Target, a bacterial universal stress protein: MSKTAIVVGLDGSEAGARALAFAKDRARMIGECSITICYVIEWSPFSFQTPEENEQRHKRREEELKLAHERVIDPAVSAAHADGFEVTGVVRHGDAADILDDIAKAQGASQIVVGRVGVRGLKERLFGGVTGRLVATASVPVTIIP

Starting binder: SSDDFKYFIATARKKGKEIYVQLVYDKDDTPEQVQEYRDWLIELLNDIGIKNYTITLYEGDFDLFQ

All structures and binding effects here were computed, and would need to be confirmed by experiment.

## Mutant 1: Q33K

The starting binder served as the first template. Its Q33, in helix 1, had no steady target contact. Relative to the template, Q33K was predicted to bind worse. The lysine also made no steady contact, while binder W40 gained one with target L122. The contacts did not explain the loss.

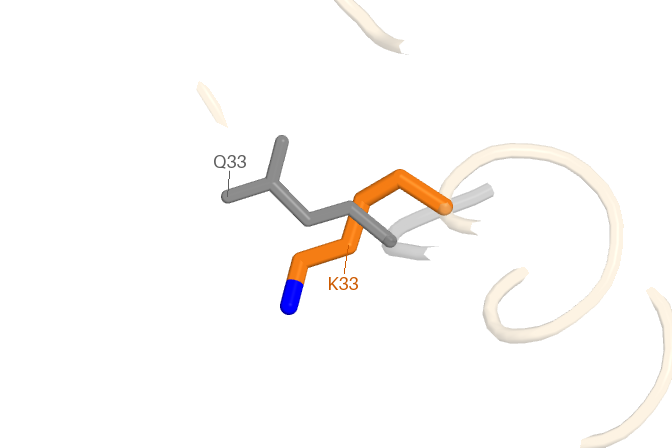
Q33K, with the old side chain gray and the new one orange; target residues, blue in these close-ups, are too distant to appear. Dashes in these pictures mark polar contacts in a single prediction; only those that persist from model to model count as bonds in the text.

## Mutant 2: A10G

Binder A10, in strand 1, formed a backbone hydrogen bond with target I144. The A10G mutant was predicted to associate far less readily than the template. No reliable pose emerged. Glycine can make the same bond, but its flexibility may have destabilized the strand.

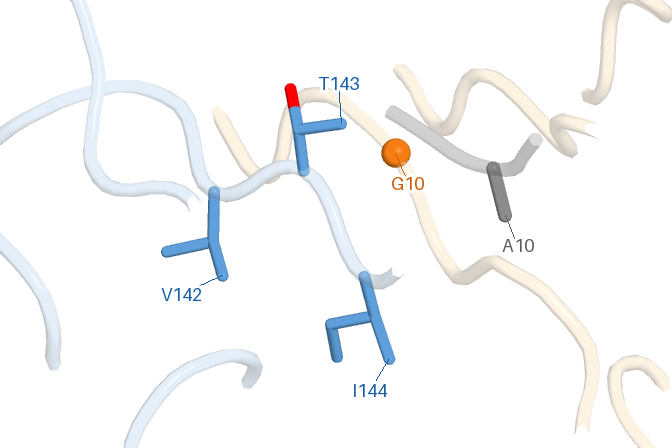
A10G beside target V142, T143 and I144.

## Mutant 3: D4E

Binder loop residue D4 formed a salt bridge with target R120. With D4E, predicted affinity held about level, and the template stayed. Glutamate kept the charge but lost the bridge, and binder F5 settled against target R18. That particular ion pair seemed dispensable.

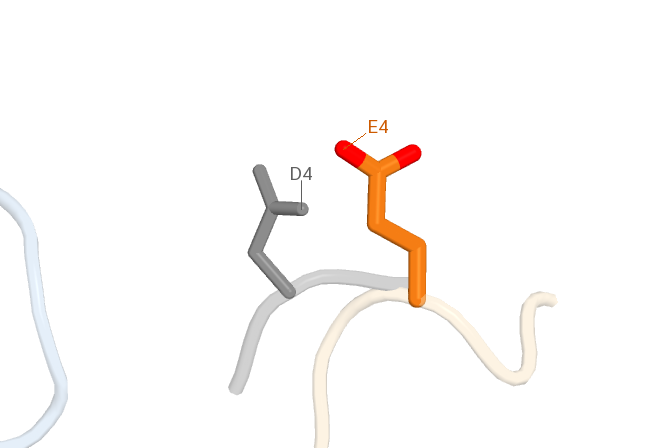
D4E, with the old binder laid onto the new pose and no target residue near enough to draw.

## Mutant 4: F8V

Binder F8, in strand 1, rested against target P146. F8V rendered the binder far less potent in the prediction. The complex had no dependable pose. Valine branches close to the backbone and may have fitted poorly beside the proline ring.

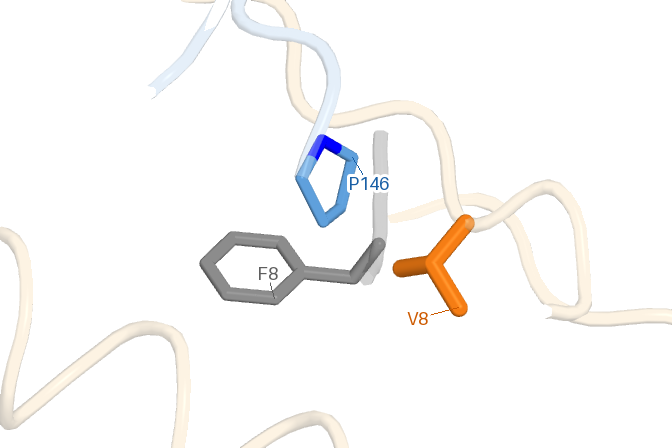
F8V beside target P146.

## Mutant 5: D4S

D4S replaced the binder's loop aspartate, the partner of target R120, with a small neutral residue. Predicted binding deteriorated sharply. The binder could not be placed with confidence. Since glutamate had been tolerated without the bridge, negative charge here may have mattered more than a fixed pairing.

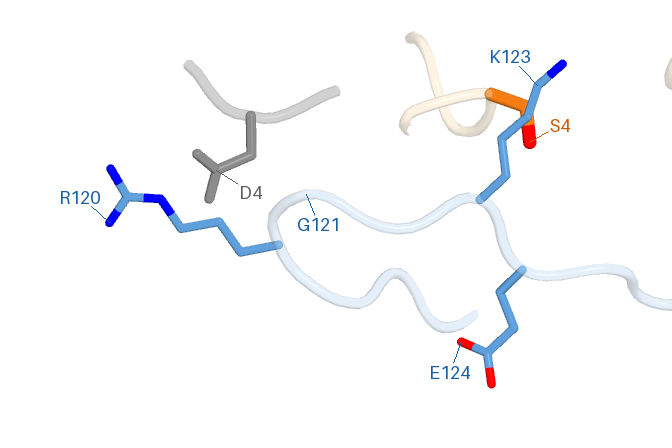
D4S laid onto the earlier pose, near target R120, G121, K123 and E124.

## Mutant 6: A12Y

Binder A12, in strand 1, touched target V135 and hydrogen-bonded to V142, backbone to backbone. Relative to the template, A12Y was expected to bind far worse. No convincing pose was found. A tyrosine ring was probably too bulky for the space that the methyl group had filled.

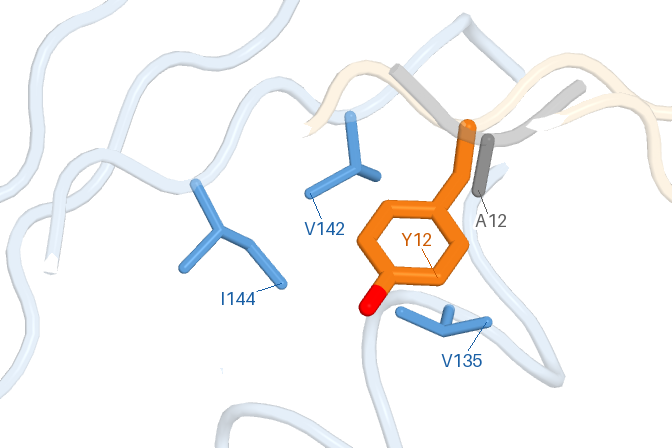
A12Y among target V135, V142 and I144.

## Mutant 7: A12E

A12E put an acid at the same binder position, against target V135 and the V142 backbone. This mutant was modelled as associating much less readily than the template. Its pose was also uncertain. Glutamate likely added both excess bulk and a charge to a tight, nonpolar spot.

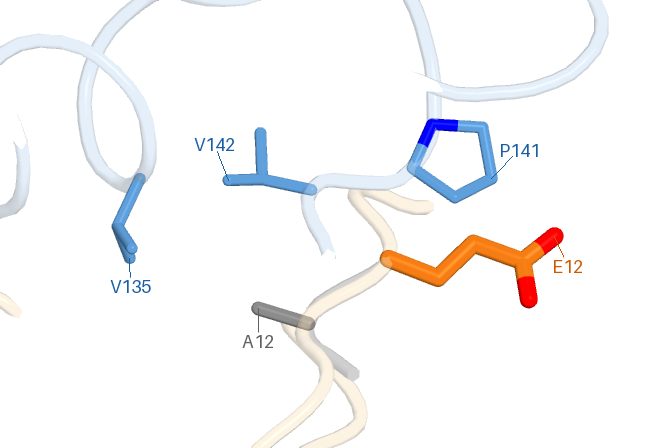
A12E laid onto the earlier pose, near target V135, P141 and V142.

## Mutant 8: F5Y

Binder F5 lay in a loop without a steady target contact. As a result of F5Y, predicted affinity decreased. The tyrosine reached target A21 and F22, and in the shifted pose binder E36 paired with target R116. However, binder T11, R13 and K14 lost contacts with target T143, P141 and A136, respectively, which may have outweighed those gains.

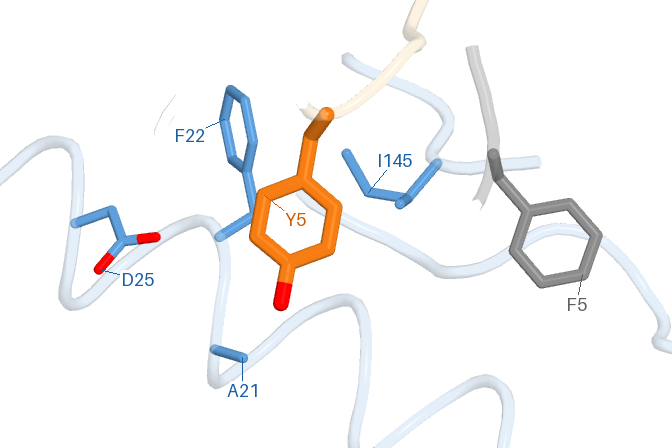
F5Y near target A21, F22, D25 and I145, with the old binder laid onto the new pose.

## Mutant 9: F8E

F8E exchanged the strand 1 ring that lay against target P146 for a carboxylate. The change left the binder far less potent by prediction. No trustworthy pose resulted. A charged group was probably a poor partner for the nonpolar proline.

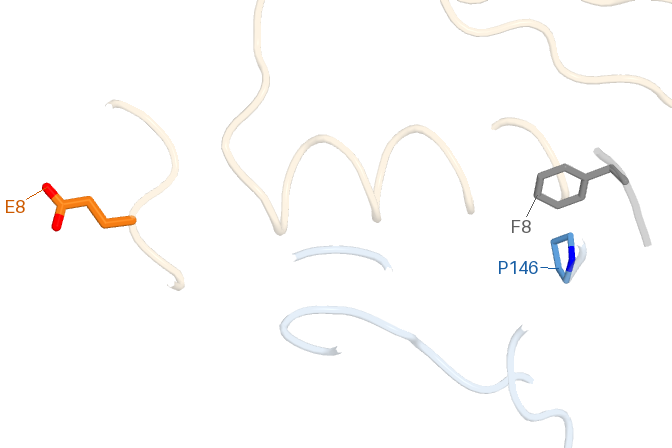
F8E laid onto the earlier pose, beside target P146.

## Mutant 10: S1A, I9Y, R13K

Binder loop residue S1 had no steady contact. In strand 1, I9 touched target F22 and I145, and R13 touched P141. With all three changes, predicted binding persisted about unchanged, and the template was retained.

A1 remained free and K13 kept P141, while Y9 added packing with target T143 and a hydrogen bond to R26. The pose shifted, bringing binder I50, D61 and F65 to target V135, R26 and P141, respectively. The extra contacts brought no net benefit, and the individual effects could not be separated.

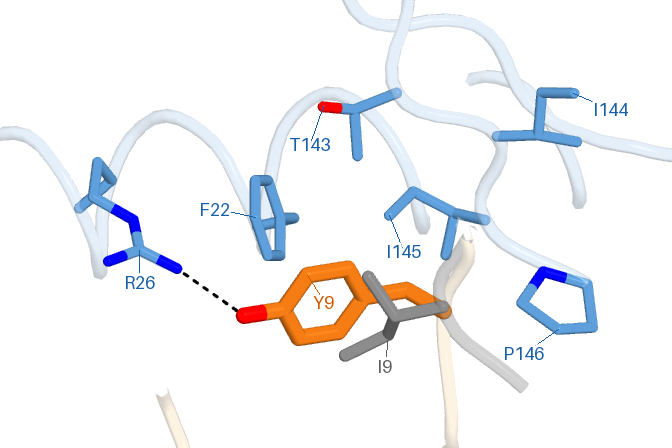
I9Y among target F22, R26, T143, I145 and P146.

## Mutant 11: I9F

I9F changed only the strand 1 isoleucine that touched target F22 and I145. It was predicted to bind better and became the template. Phenylalanine kept both contacts and added T143, probably covering this largely nonpolar patch more fully. The pose shifted, costing binder K14 its packing with target A136 and binder I48 its contact with V135.

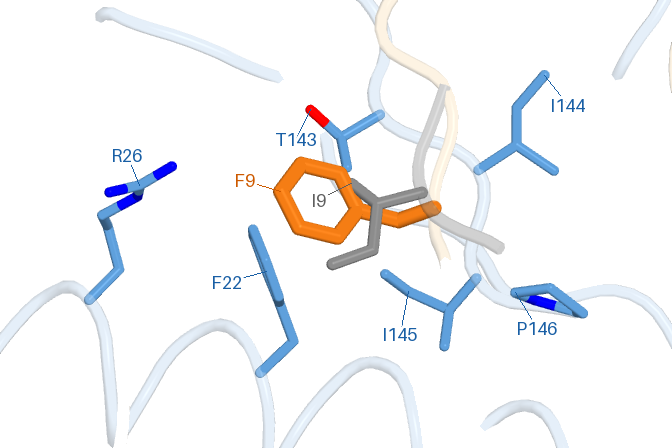
I9F among target F22, R26, T143, I145 and P146.

## Mutant 12: Q33S

Binder Q33, in helix 1, still had no steady target partner. The Q33S mutant was predicted to associate more readily and became the template, carrying I9F with it.

Serine made no steady contact either, but the pose moved. Binder E36 formed a salt bridge with target R116, binder Y37 leaned against that arginine, and binder K14 regained target A136, while binder W40 left target P146. The benefit appeared indirect, perhaps because a short side chain let the helix settle differently.

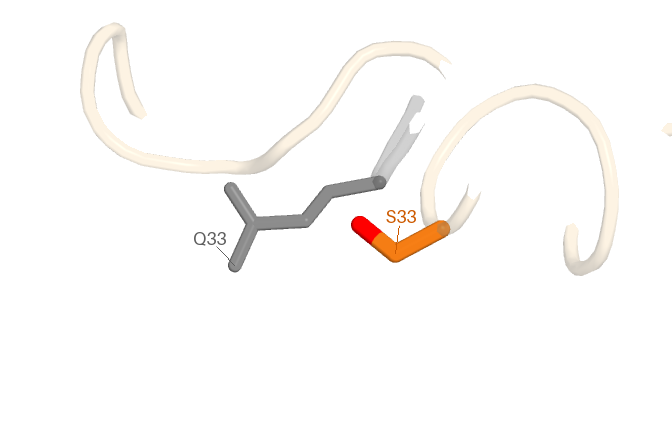
Q33S, with the old binder laid onto the new pose and no target residue within drawing range.

## Mutant 13: L44T

Binder L44, in helix 1, lay against target T131 and G132. With L44T, computed affinity fell steeply. Threonine only grazed target G128 and G132, and the pose shifted. Binder F5 and Y7 reached target F22, but F9 lost it, and binder A10 and T11 lost their hydrogen bonds to target I144 and T143. Leucine's reach had probably helped seat the whole interface.

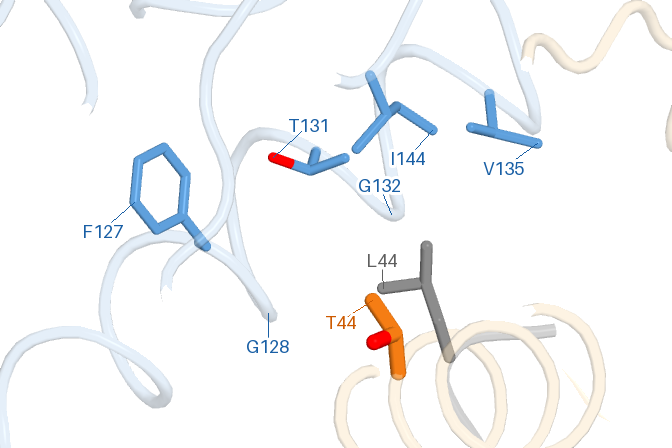
L44T near target G128, T131, G132, V135 and I144.

## Mutant 14: T11S, I19R, E36Q

Binder T11 in strand 1 hydrogen-bonded to target T143, I19 in strand 2 touched V135, and E36 in helix 1 paired with R116. Together, the changes were predicted to make the binder much less potent.

The binder adopted a different pose, with S11 and Q36 lacking steady contacts and R19 hydrogen-bonding to the backbone of target A136. All three original interactions were gone, so no single change could be blamed.

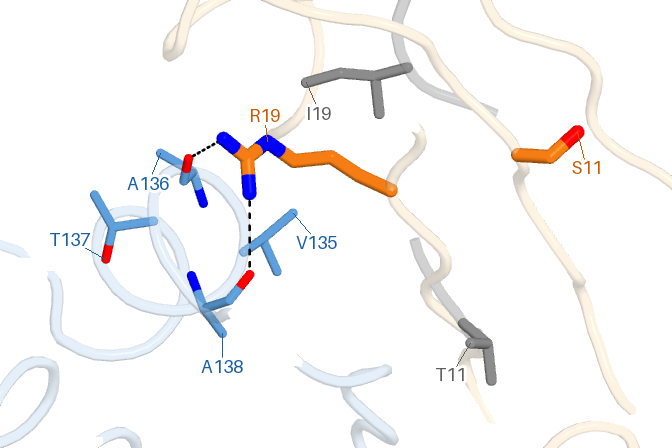
I19R and T11S with target V135, A136, T137 and A138, the old binder laid onto the new pose.

## Mutant 15: F8M, L41E, I48L

Binder F8 touched target P146. In helix 1, L41 brushed target I144, and I48 covered G132 and A136. Relative to the template, predicted binding deteriorated.

M8 and E41 kept the old contacts, but L48 held only G132. Binder L44 lost target T131, while binder Y7 gained target F22. Looser helix packing or a charge near I144 could have been responsible, though neither was tested alone.

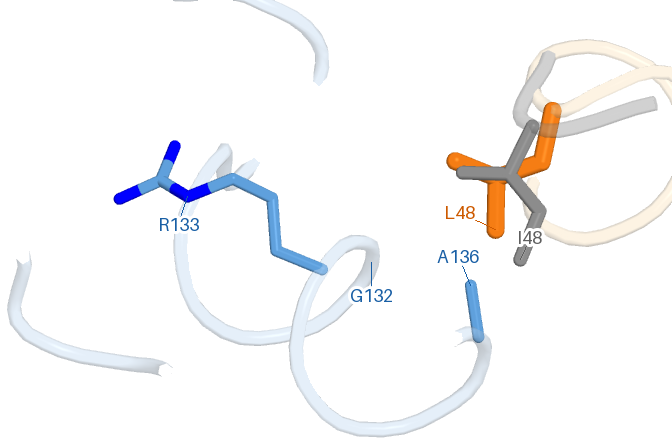
I48L beside target G132, R133 and A136.

## Mutant 16: A10W, T11I, A12F

These strand 1 residues lined the target's strand: binder A10 and A12 bonded to the backbones of I144 and V142, T11 bonded to T143, and A12 also touched V135. The mutant was expected to bind far worse than the template.

W10 and F12 both lay against target P141, while I11 took over the V142 bond and the V135 contact, suggesting that the strand had slipped out of register. Binder K14, I19 and E36 lost contacts too. The added bulk was a plausible collective cause.

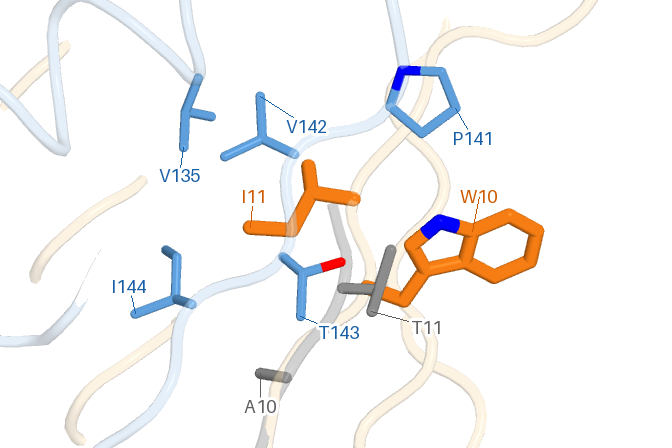
T11I and A10W with target V135, P141, V142, T143 and I144.

## Mutant 17: L44I

L44I swapped the helix 1 leucine on target T131 and G132 for its isomer. The mutant was predicted to associate far less readily than the template. I44 had no steady contact, and binder K14 and I48 lost their packing with target A136 as the pose moved. Isoleucine, like threonine, branches at the beta carbon, so shape apparently mattered as well as hydrophobicity.

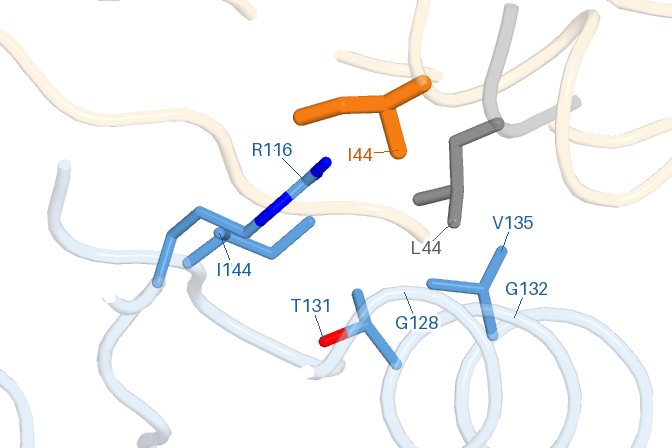
L44I near target R116, G128, T131, G132, V135 and I144.

## Mutant 18: F8A, Y37F, F65L

Binder F8 touched target P146. Y37, in helix 1, lay against target R116 and P146 and hydrogen-bonded to the I144 backbone. Loop residue F65 had no steady contact. As a result of these changes, predicted affinity increased, and the mutant became the template.

A8 still touched P146, now joined by binder F5. F37 kept its packing without the hydrogen bond, and L65 stayed free. Alanine may have made room for F5, but no change could be credited alone. In this setting, position 8 did not need a ring.

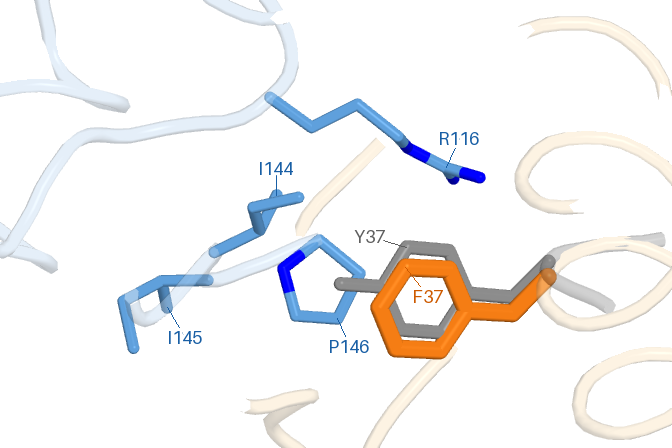
Y37F beside target R116, I144, I145 and P146.

## Mutant 19: D47S

Binder D47, in helix 1, made no steady target contact. D47S left the binder about equally potent in the prediction, and the template stayed. Serine found no partner either, consistent with a position that contributed little to the interface.

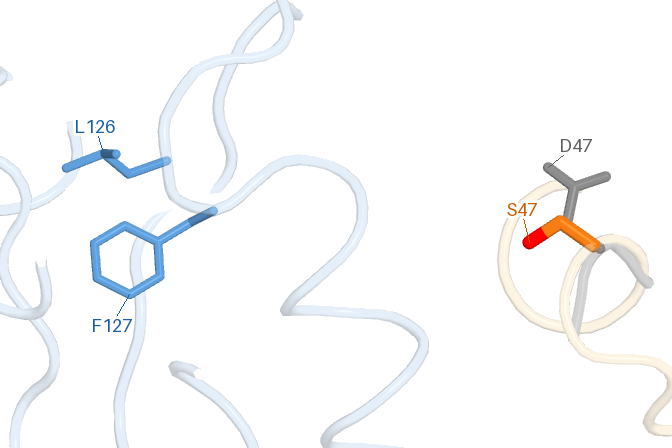
D47S near target L126 and F127.

## Final design and target preferences

The best design was mutant 18, which carried F8A, I9F, Q33S, Y37F and F65L. It was predicted to bind far better than the starting binder, with a confidently modelled interface.

Final binder: SSDDFKYAFATARKKGKEIYVQLVYDKDDTPESVQEFRDWLIELLNDIGIKNYTITLYEGDFDLLQ

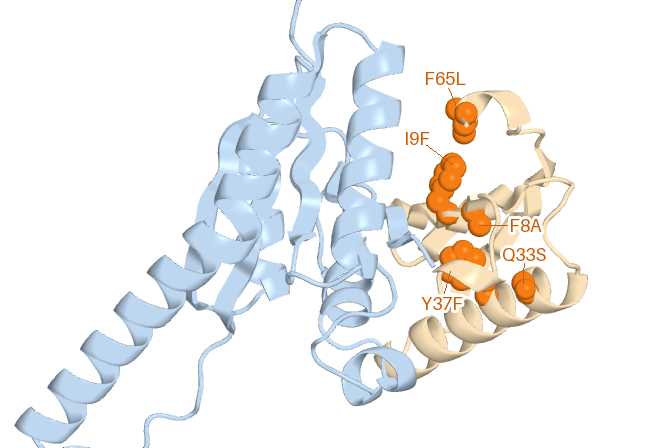
The final complex, with the target pale blue, the binder pale orange and the changed side chains as orange spheres.

The predictions favored a binder strand paired with target V142 to I144, with alanine at positions 10 and 12 and T11 bonded to target T143. Phenylalanine suited position 9, against target F22, and A8 worked alongside F5 and F37 around target P146. Binder R13, K14 and I19 extended the interface to target P141, A136 and V135, respectively.

On the helix, the predictions favored leucine at 44 against target T131 and G132, with I48 alongside. The best design surrounded target R116 with acidic E36 and aromatic F37 and W40. Serine was preferred at 33, despite making no steady contact.

The changes to avoid, by these predictions, were glycine at 10, bulk or charge at 12, valine or glutamate at 8, beta-branched residues at 44, serine in place of an acid at 4, tyrosine at 5 and lysine at 33.